Minibinder design against a Pirellulaceae protein

The target was a carboxypeptidase regulatory-like domain-containing protein from Pirellulaceae.

Target sequence: MTGVVTKDGEPLGSVMVFFMPDPEKGNDGSMSRATTDSEGRYSLVFTGDGSTPGAVVGWHCVTVEDIASENFRGAGRPPEPRVGGVYMDPSHTPLKVEVVDGEQTIDLEVVGK

Starting binder sequence: QFFHLNEKREKLAEKNLKKWFNKHRKAIRRRVKRRRGLSDDDDDDEEVDREVDRIIDNNIRELKRYWRERRQ

Predicted complex (target, then binder):
């Protein structure tokens, strides 16, 4: 299960995504996660062993965390996060997606602010 | 500085995940009961509650292991 993360139409590199199964929609499986490359591409693996590709079938709430500031090496202020705090909380994230059986591409759009 | 930021992210992620599971504990319990062939009306099944706790604890442990490995 793969996809691209964008913000306002631009690829969003160096972000971490978690696909959180939504128990209210009957999904109580294991989480999956990925980190995007410089072109915003990601490929999910299960959080358990960190190497099994994919995610459980069903609805997920998706969180996005900007990790680019972790690598800031300049003096002075680190850059502002590119992703708003609502995306980092599974209880408030607007990103809700359904994983289906088979090959699937899920693209994620983060809206500014 | 990288280690401190990852530790803050792990603690925040753990807090949010615990809150998420607490919010949805009843839904997880219903799913466990269904898998065991129990109805919503069955009372006081300690094995169901232990399995719910195990599911929650396993997910939190896996998240913490993931962040700990990234610090290394």
């Amino acid at each position: 299960m793969t996809g691209v993360v964008t913000k306002d139409g631009e690829p969003l590199g160096s972000v971490m995504v978690f696909f959180m199964p939504d128990p209210e929609k009957g999904n109580d499986g294991s989480m999956s996660r990925a980190t995007t490359d410089s072109e915003g591409r990601y490929s999910l693996v299960f959080t358990g062993d960190g190497s099994t590709p994919g995610a459980v079938v069903g609805w997920h709430c998706v969180t996005v965390e900007d990790i680019a500031s972790e690598n800031f090496r300049g003096a002075g202020r680190p850059p502002e996060p590119r992703v708003g705090g609502v995306y980092m909380d599974p209880s408030h994230t607007p990103l809700k997606v359904e994983v289906v059986d088979g090959e699937q591409t899920i693209d994620l759009e983060v809206v500014g602010k | 500085q990288f280690f401190h930021l990852n530790e803050k992210r792990e603690k925040l992620a753990e807090k949010n995940l615990k809150k998420w599971f607490n919010k949805h504990r009843k839904a997880i319990r219903r799913r466990v009961k269904r898998r065991r062939g129990l109805s919503d009306d069955d009372d006081d099944d300690e094995e169901v509650d232990r399995e719910v706790d195990r599911i929650i604890d396993n997910n939190i442990r896996e998240l913490k292991r993931y962040w700990r490995e990234r610090r290394q």

All structures and binding outcomes here were computed rather than measured, and only experiments could confirm them.

Design 1. The change p.Trp20Lys replaced a tryptophan in the binder's first helix that lay against target Asp22, Pro23, Cys61, Pro90 and Ser91. The model said it weakened the interface. The variant could not be placed reliably, so its contacts were unknown. A charged, flexible chain was probably a poor substitute for a ring on this largely nonpolar patch. The starting binder remained the incumbent.

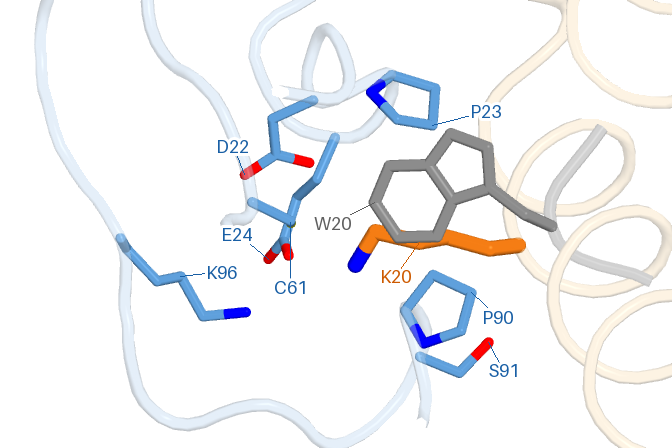
p.Trp20Lys near target Pro23, Cys61 and Pro90, with the old side chain gray, the new one orange and target residues blue. Dashes in these pictures mark polar contacts in a single prediction; the text follows the consensus of the predictions, so the two can differ.

Design 2. In the second helix, p.Glu62Gln neutralized a glutamate that rested on target Gly48. Predicted affinity was essentially unaltered. The binding geometry came out uncertain, leaving only a tentative inference that the charge mattered little. Binder Glu62 stayed.

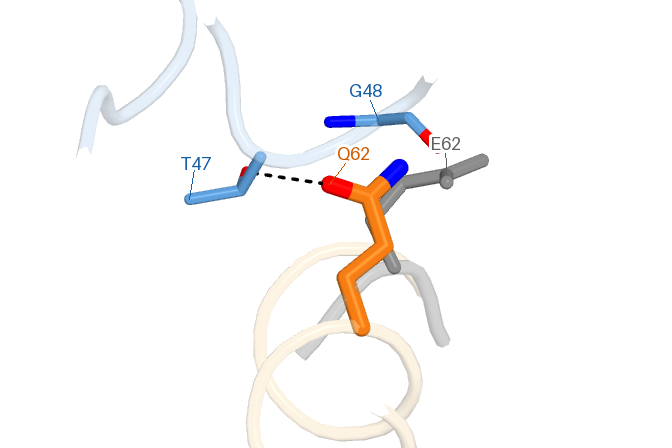
p.Glu62Gln beside target Thr47 and Gly48.

Design 3. The change p.Ile55Tyr replaced a second-helix isoleucine that only grazed target Asp28. Binding was expected to be far stronger than the incumbent's. Tyrosine packed against target Asp28 and hydrogen-bonded to the Gly29 backbone, suggesting that its length and polar tip let it anchor a loop isoleucine could hardly reach. Among other shifts, binder Tyr66 gained a bond to the target Thr35 backbone, while binder Arg9 lost its salt bridge to target Glu65. This design became the incumbent.

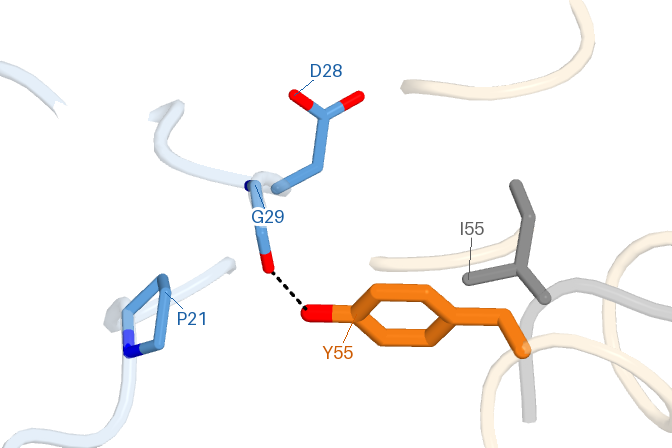
p.Ile55Tyr with target Pro21, Asp28 and Gly29.

Design 4. The change p.Tyr66Phe removed the hydroxyl from a second-helix tyrosine that touched target Met16, Phe18, Arg33 and Ala34 and hydrogen-bonded to Thr35. The binder was predicted to grip more loosely than the incumbent. Phenylalanine still met target Met16, Phe18 and Arg33 but lost Ala34 and Thr35. The hydroxyl seemed useful, though not necessarily through those particular bonds, and tyrosine was retained.

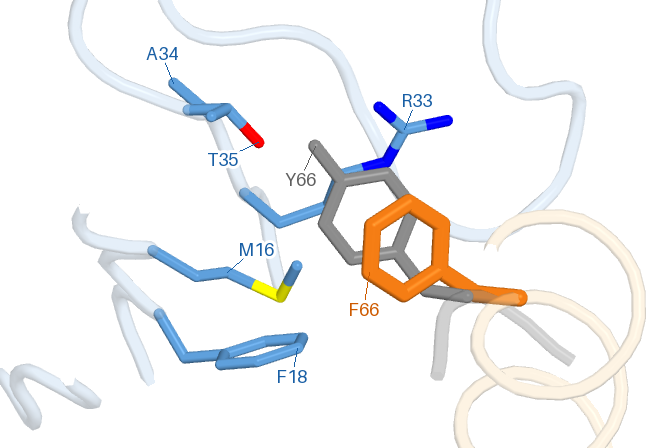
p.Tyr66Phe among target Met16, Phe18, Arg33 and Thr35.

Design 5. In the first helix, p.Leu17Val shortened a side chain that sat against target Met20. The modelled interface weakened. Valine still touched target Met20 and added Pro90, but binder Tyr66 lost its bond to the target Thr35 backbone. The shorter residue may have altered how the helices settled, although mixed gains and losses left the cause unclear. The change was dropped.

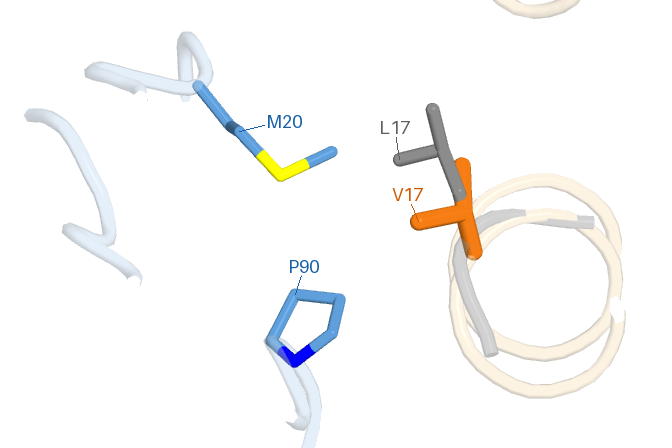
p.Leu17Val next to target Met20 and Pro90.

Design 6. The change p.Tyr55Val replaced the tyrosine that lay on target Asp28 and bonded to the Gly29 backbone. Computed affinity was severely compromised. No dependable bound arrangement emerged, but valine presumably lacked both the reach and the hydrogen-bonding group to hold this loop. The incumbent kept Tyr55.

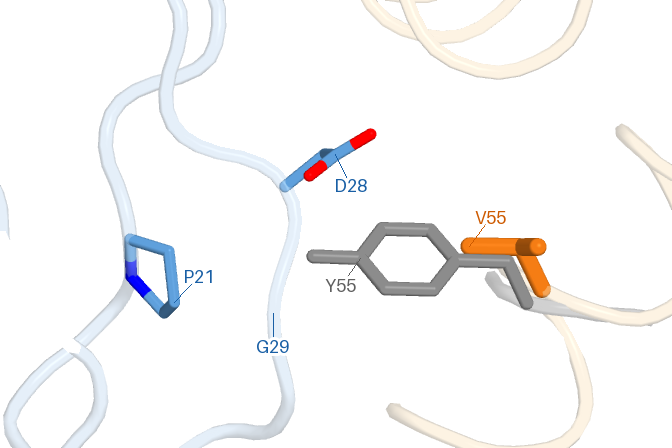
p.Tyr55Val, overlaid on the earlier design's pose, with target Pro21, Asp28 and Gly29.

Design 7. Near the end of the second helix, p.Trp67Tyr replaced a ring that contacted target Met16, Glu65 and Ile67. Binding was expected to be stronger than the incumbent's. Tyrosine stayed against target Met16 and Glu65 and added a hydrogen bond to the latter, which also regained its salt bridge with binder Arg9. A ring with a donor at its tip probably suited this boundary between nonpolar and acidic surface. The change joined Tyr55 in the new incumbent.

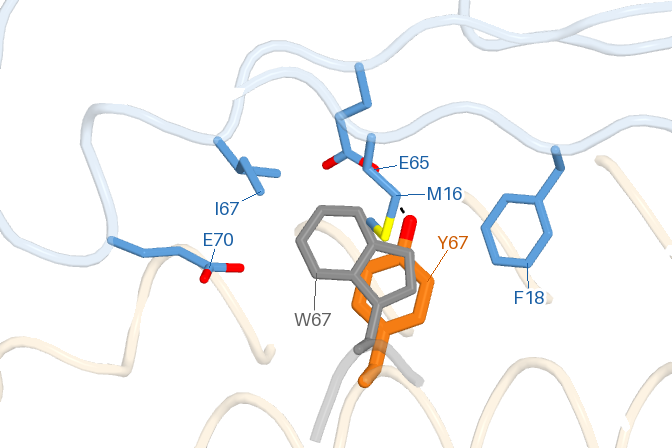
p.Trp67Tyr with target Met16, Glu65 and Ile67.

Design 8. The change p.Asn16Arg lengthened a first-helix residue that touched target Asp89. The predicted grip was about as tight as the incumbent's. Arginine contacted target Met88 as well as Asp89 but formed no salt bridge, perhaps explaining why the added charge brought no benefit. Binder Asn16 stayed.

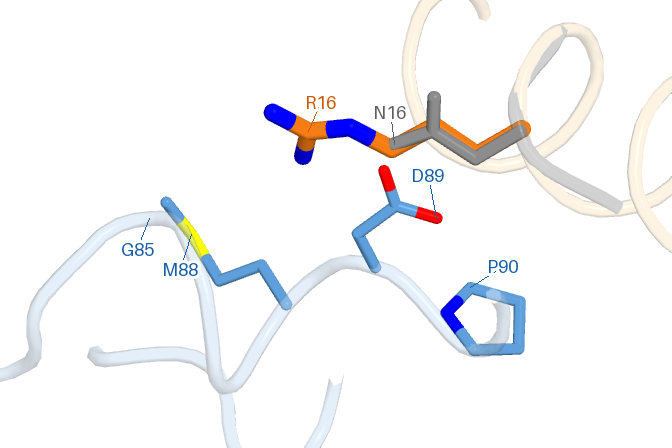
p.Asn16Arg beside target Met88, Asp89 and Pro90.

Design 9. In the first helix, p.His24Tyr replaced a histidine that lay against target Pro23 and Glu24 and hydrogen-bonded to the glutamate. The model said the interface weakened greatly. Tyrosine made the same contacts, so these did not explain the result. However, binder Ala27 lost its packing against target Pro23 and Glu24, as did binder Arg31 against target Asp28, suggesting that the larger ring propped the helix away from the loop. The change was discarded.

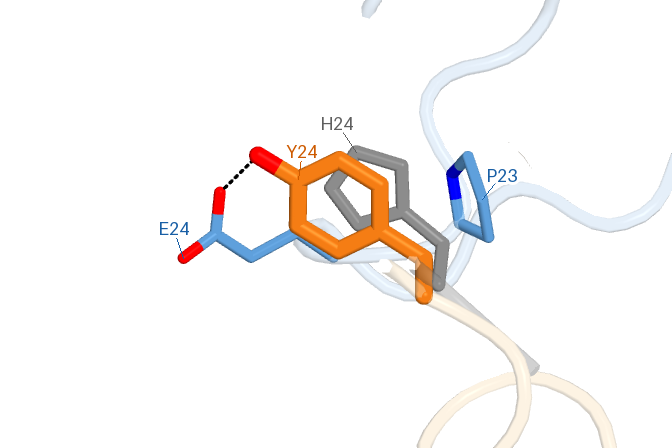
p.His24Tyr against target Pro23 and Glu24.

Design 10. The change p.Tyr66Phe was repeated in the binder carrying Tyr67, where Tyr66 touched target Met16, Phe18 and Arg33 but no longer bonded to Thr35. Predicted affinity was compromised. Phenylalanine kept the same partners, so the contacts did not account for the preference, and bonding to target Thr35 could not be the whole explanation. The incumbent stood.

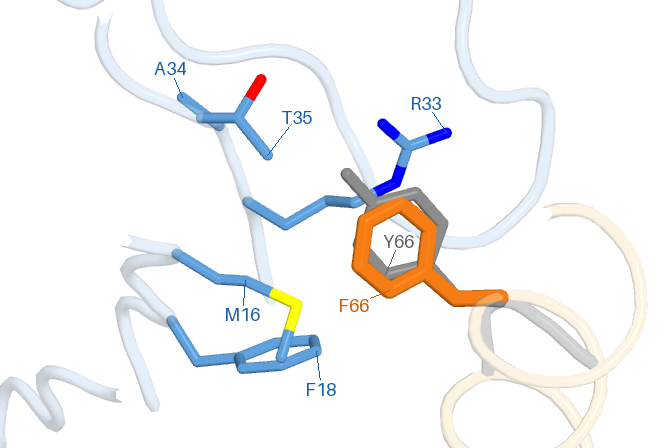
p.Tyr66Phe with target Met16, Phe18, Arg33 and Thr35.

Design 11. The change p.Trp20Phe put a smaller ring where tryptophan contacted target Met20, Asp22, Pro23, Pro90 and Ser91. This variant was expected to bind more strongly than the incumbent. Phenylalanine nestled among target Met20, Pro23, Cys61 and Pro90. Binder Asn16 and Lys23 gained bonds to the backbone of target Met88 and Ser91, respectively, and binder Phe21 reached target Met20. The compact ring likely fitted the nonpolar patch while letting its neighbors approach. This design became the incumbent.

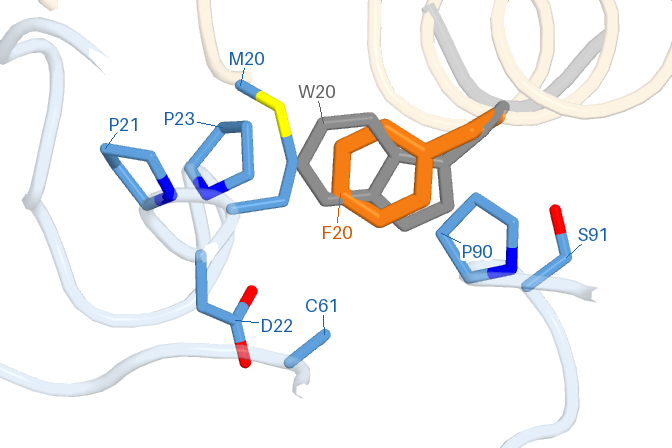
p.Trp20Phe among target Met20, Pro23, Cys61 and Pro90.

Design 12. The change p.Leu17Ile swapped the leucine resting on target Met20 for its isomer. The binder was predicted to hold on about as tightly as the incumbent. Isoleucine kept that contact, although binder Phe20 and Phe21 lost theirs with the same methionine, and binder Lys19 gained a salt bridge to target Asp89. Given the valine result, size seemed more important here than branching. Leucine was retained.

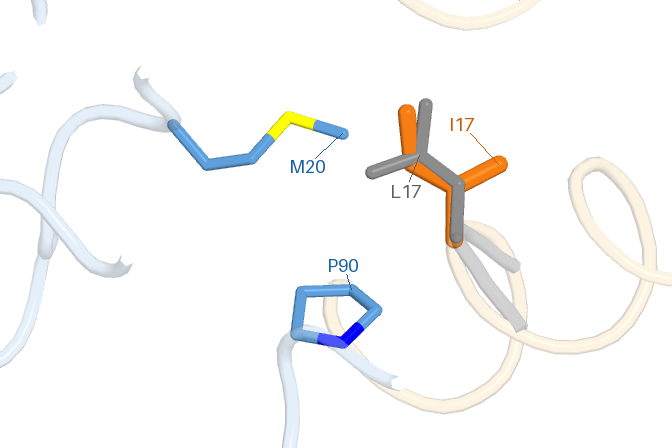
p.Leu17Ile near target Met20 and Pro90.

Design 13. The change p.Tyr67Met replaced the tyrosine that touched target Met16, Phe18 and Glu65 and hydrogen-bonded to that glutamate. According to the model, it weakened the interface. Methionine reached only target Met16, and binder Arg9 lost a salt bridge to target Glu70. A flexible nonpolar chain apparently could not stand in for the ring and its hydroxyl. Binder Tyr67 stayed.

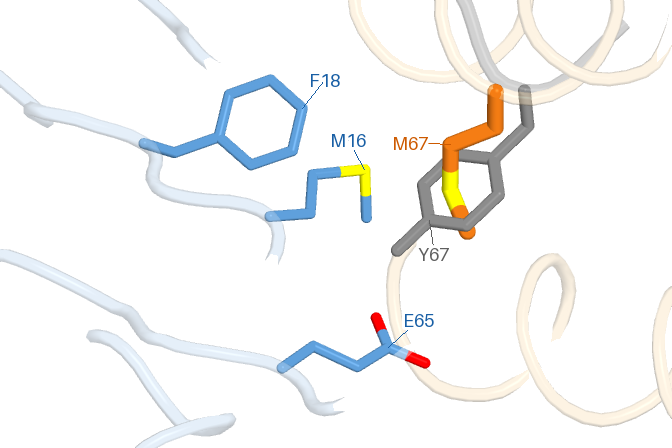
p.Tyr67Met with target Met16, Phe18 and Glu65.

Design 14. Early in the first helix, p.Asn6Leu replaced an asparagine that just brushed target Glu70. Computed affinity fell sharply. Leucine packed against that glutamate, while binder Leu5 lost contact with target Pro78. Crowding a charged group with a nonpolar side chain may have been costly, though these small shifts hardly explained so large an effect. The change was dropped.

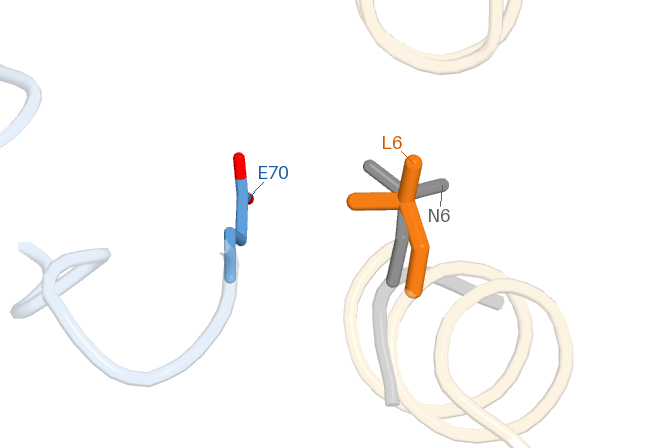
p.Asn6Leu beside target Glu70.

Design 15. Near the binder's amino terminus, p.Phe2Leu replaced a ring in glancing contact with target Glu70, Phe72 and Arg73. Expected binding was on par with the incumbent's. Leucine likewise only skimmed target Ser69, Glu70 and Phe72, suggesting that this peripheral position contributed little. The incumbent was unchanged.

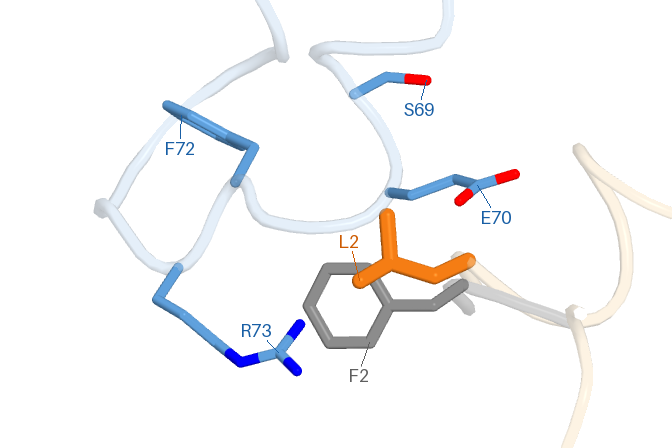
p.Phe2Leu near target Ser69, Glu70, Phe72 and Arg73.

Design 16. The change p.Tyr66Trp enlarged the ring lying on target Met16, Phe18 and Arg33. The modelled grip was looser than the incumbent's. Tryptophan kept those partners and binder Asn59 gained contact with target Met31, so the contacts offered no explanation. Together with the phenylalanine results, this suggested a preference for tyrosine's combination of size and polarity. Tyrosine stayed.

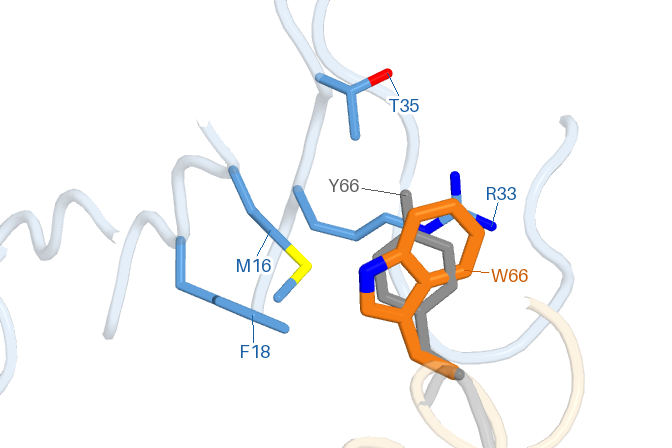
p.Tyr66Trp among target Met16, Phe18 and Arg33.

Design 17. The change p.Phe20Arg replaced the ring seated among target Met20, Pro23, Cys61 and Pro90. The model said it greatly weakened the interface. Arginine bonded to the target Pro21 backbone and kept Cys61 and Pro90, but lost Met20 and Pro23. Binder Asn16 also lost its bond to target Met88. As with lysine, a charge probably suited this nonpolar patch poorly, and the change was discarded.

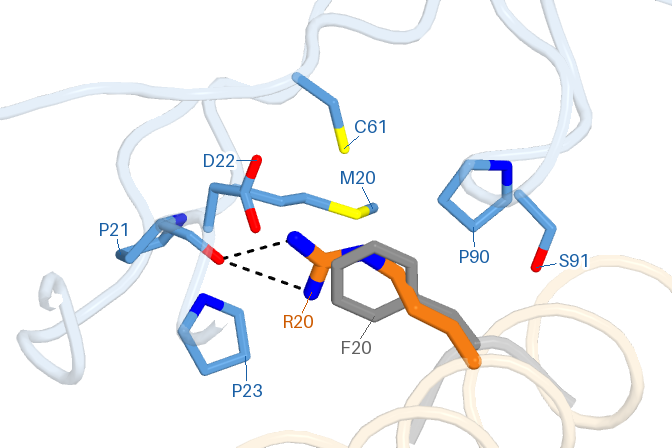
p.Phe20Arg with target Met20, Pro21, Pro23, Cys61 and Pro90.

The best binder overall was design 11, which carried p.Ile55Tyr, p.Trp67Tyr and p.Trp20Phe. It was predicted to bind far more strongly than the starting binder, and its interface was modelled with confidence.

Final binder sequence: QFFHLNEKREKLAEKNLKKFFNKHRKAIRRRVKRRRGLSDDDDDDEEVDREVDRYIDNNIRELKRYYRERRQ

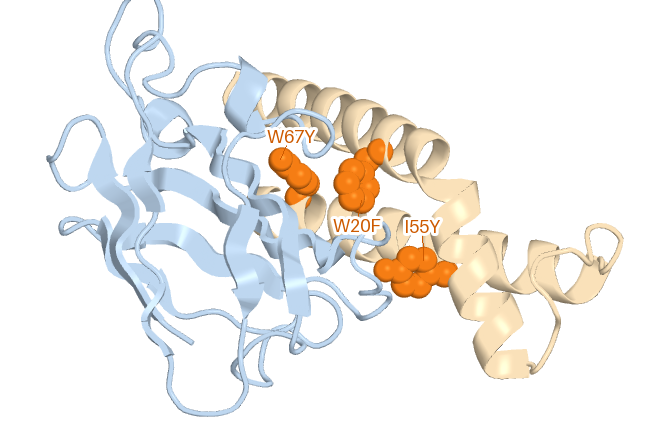
The whole final complex, with the target pale blue, the binder pale orange and side chains that differ from the start as orange spheres.

The predictions favored aromatic anchors matched to their surroundings. The large gain came from binder Tyr55, which reached the target loop at Asp28 and Gly29. Binder position 20 did best with a compact nonpolar ring against target Met20, Pro23, Cys61 and Pro90. Tyrosine was preferred at binder positions 66 and 67, both lying over target Met16 and Phe18, with the second also bonding to target Glu65. Around these, the models favored leucine or isoleucine at binder position 17 and the original His24 and Asn6. Binder Arg9, Arg31, Arg35 and Arg70 formed salt bridges with acidic target residues, although none was tested by substitution.

The changes tried at binder positions 2, 16 and 62 made little predicted difference. The predictions argued against a positive charge at binder position 20, valine at 17 or 55, tyrosine at 24, leucine at 6, methionine at 67, and phenylalanine or tryptophan at 66.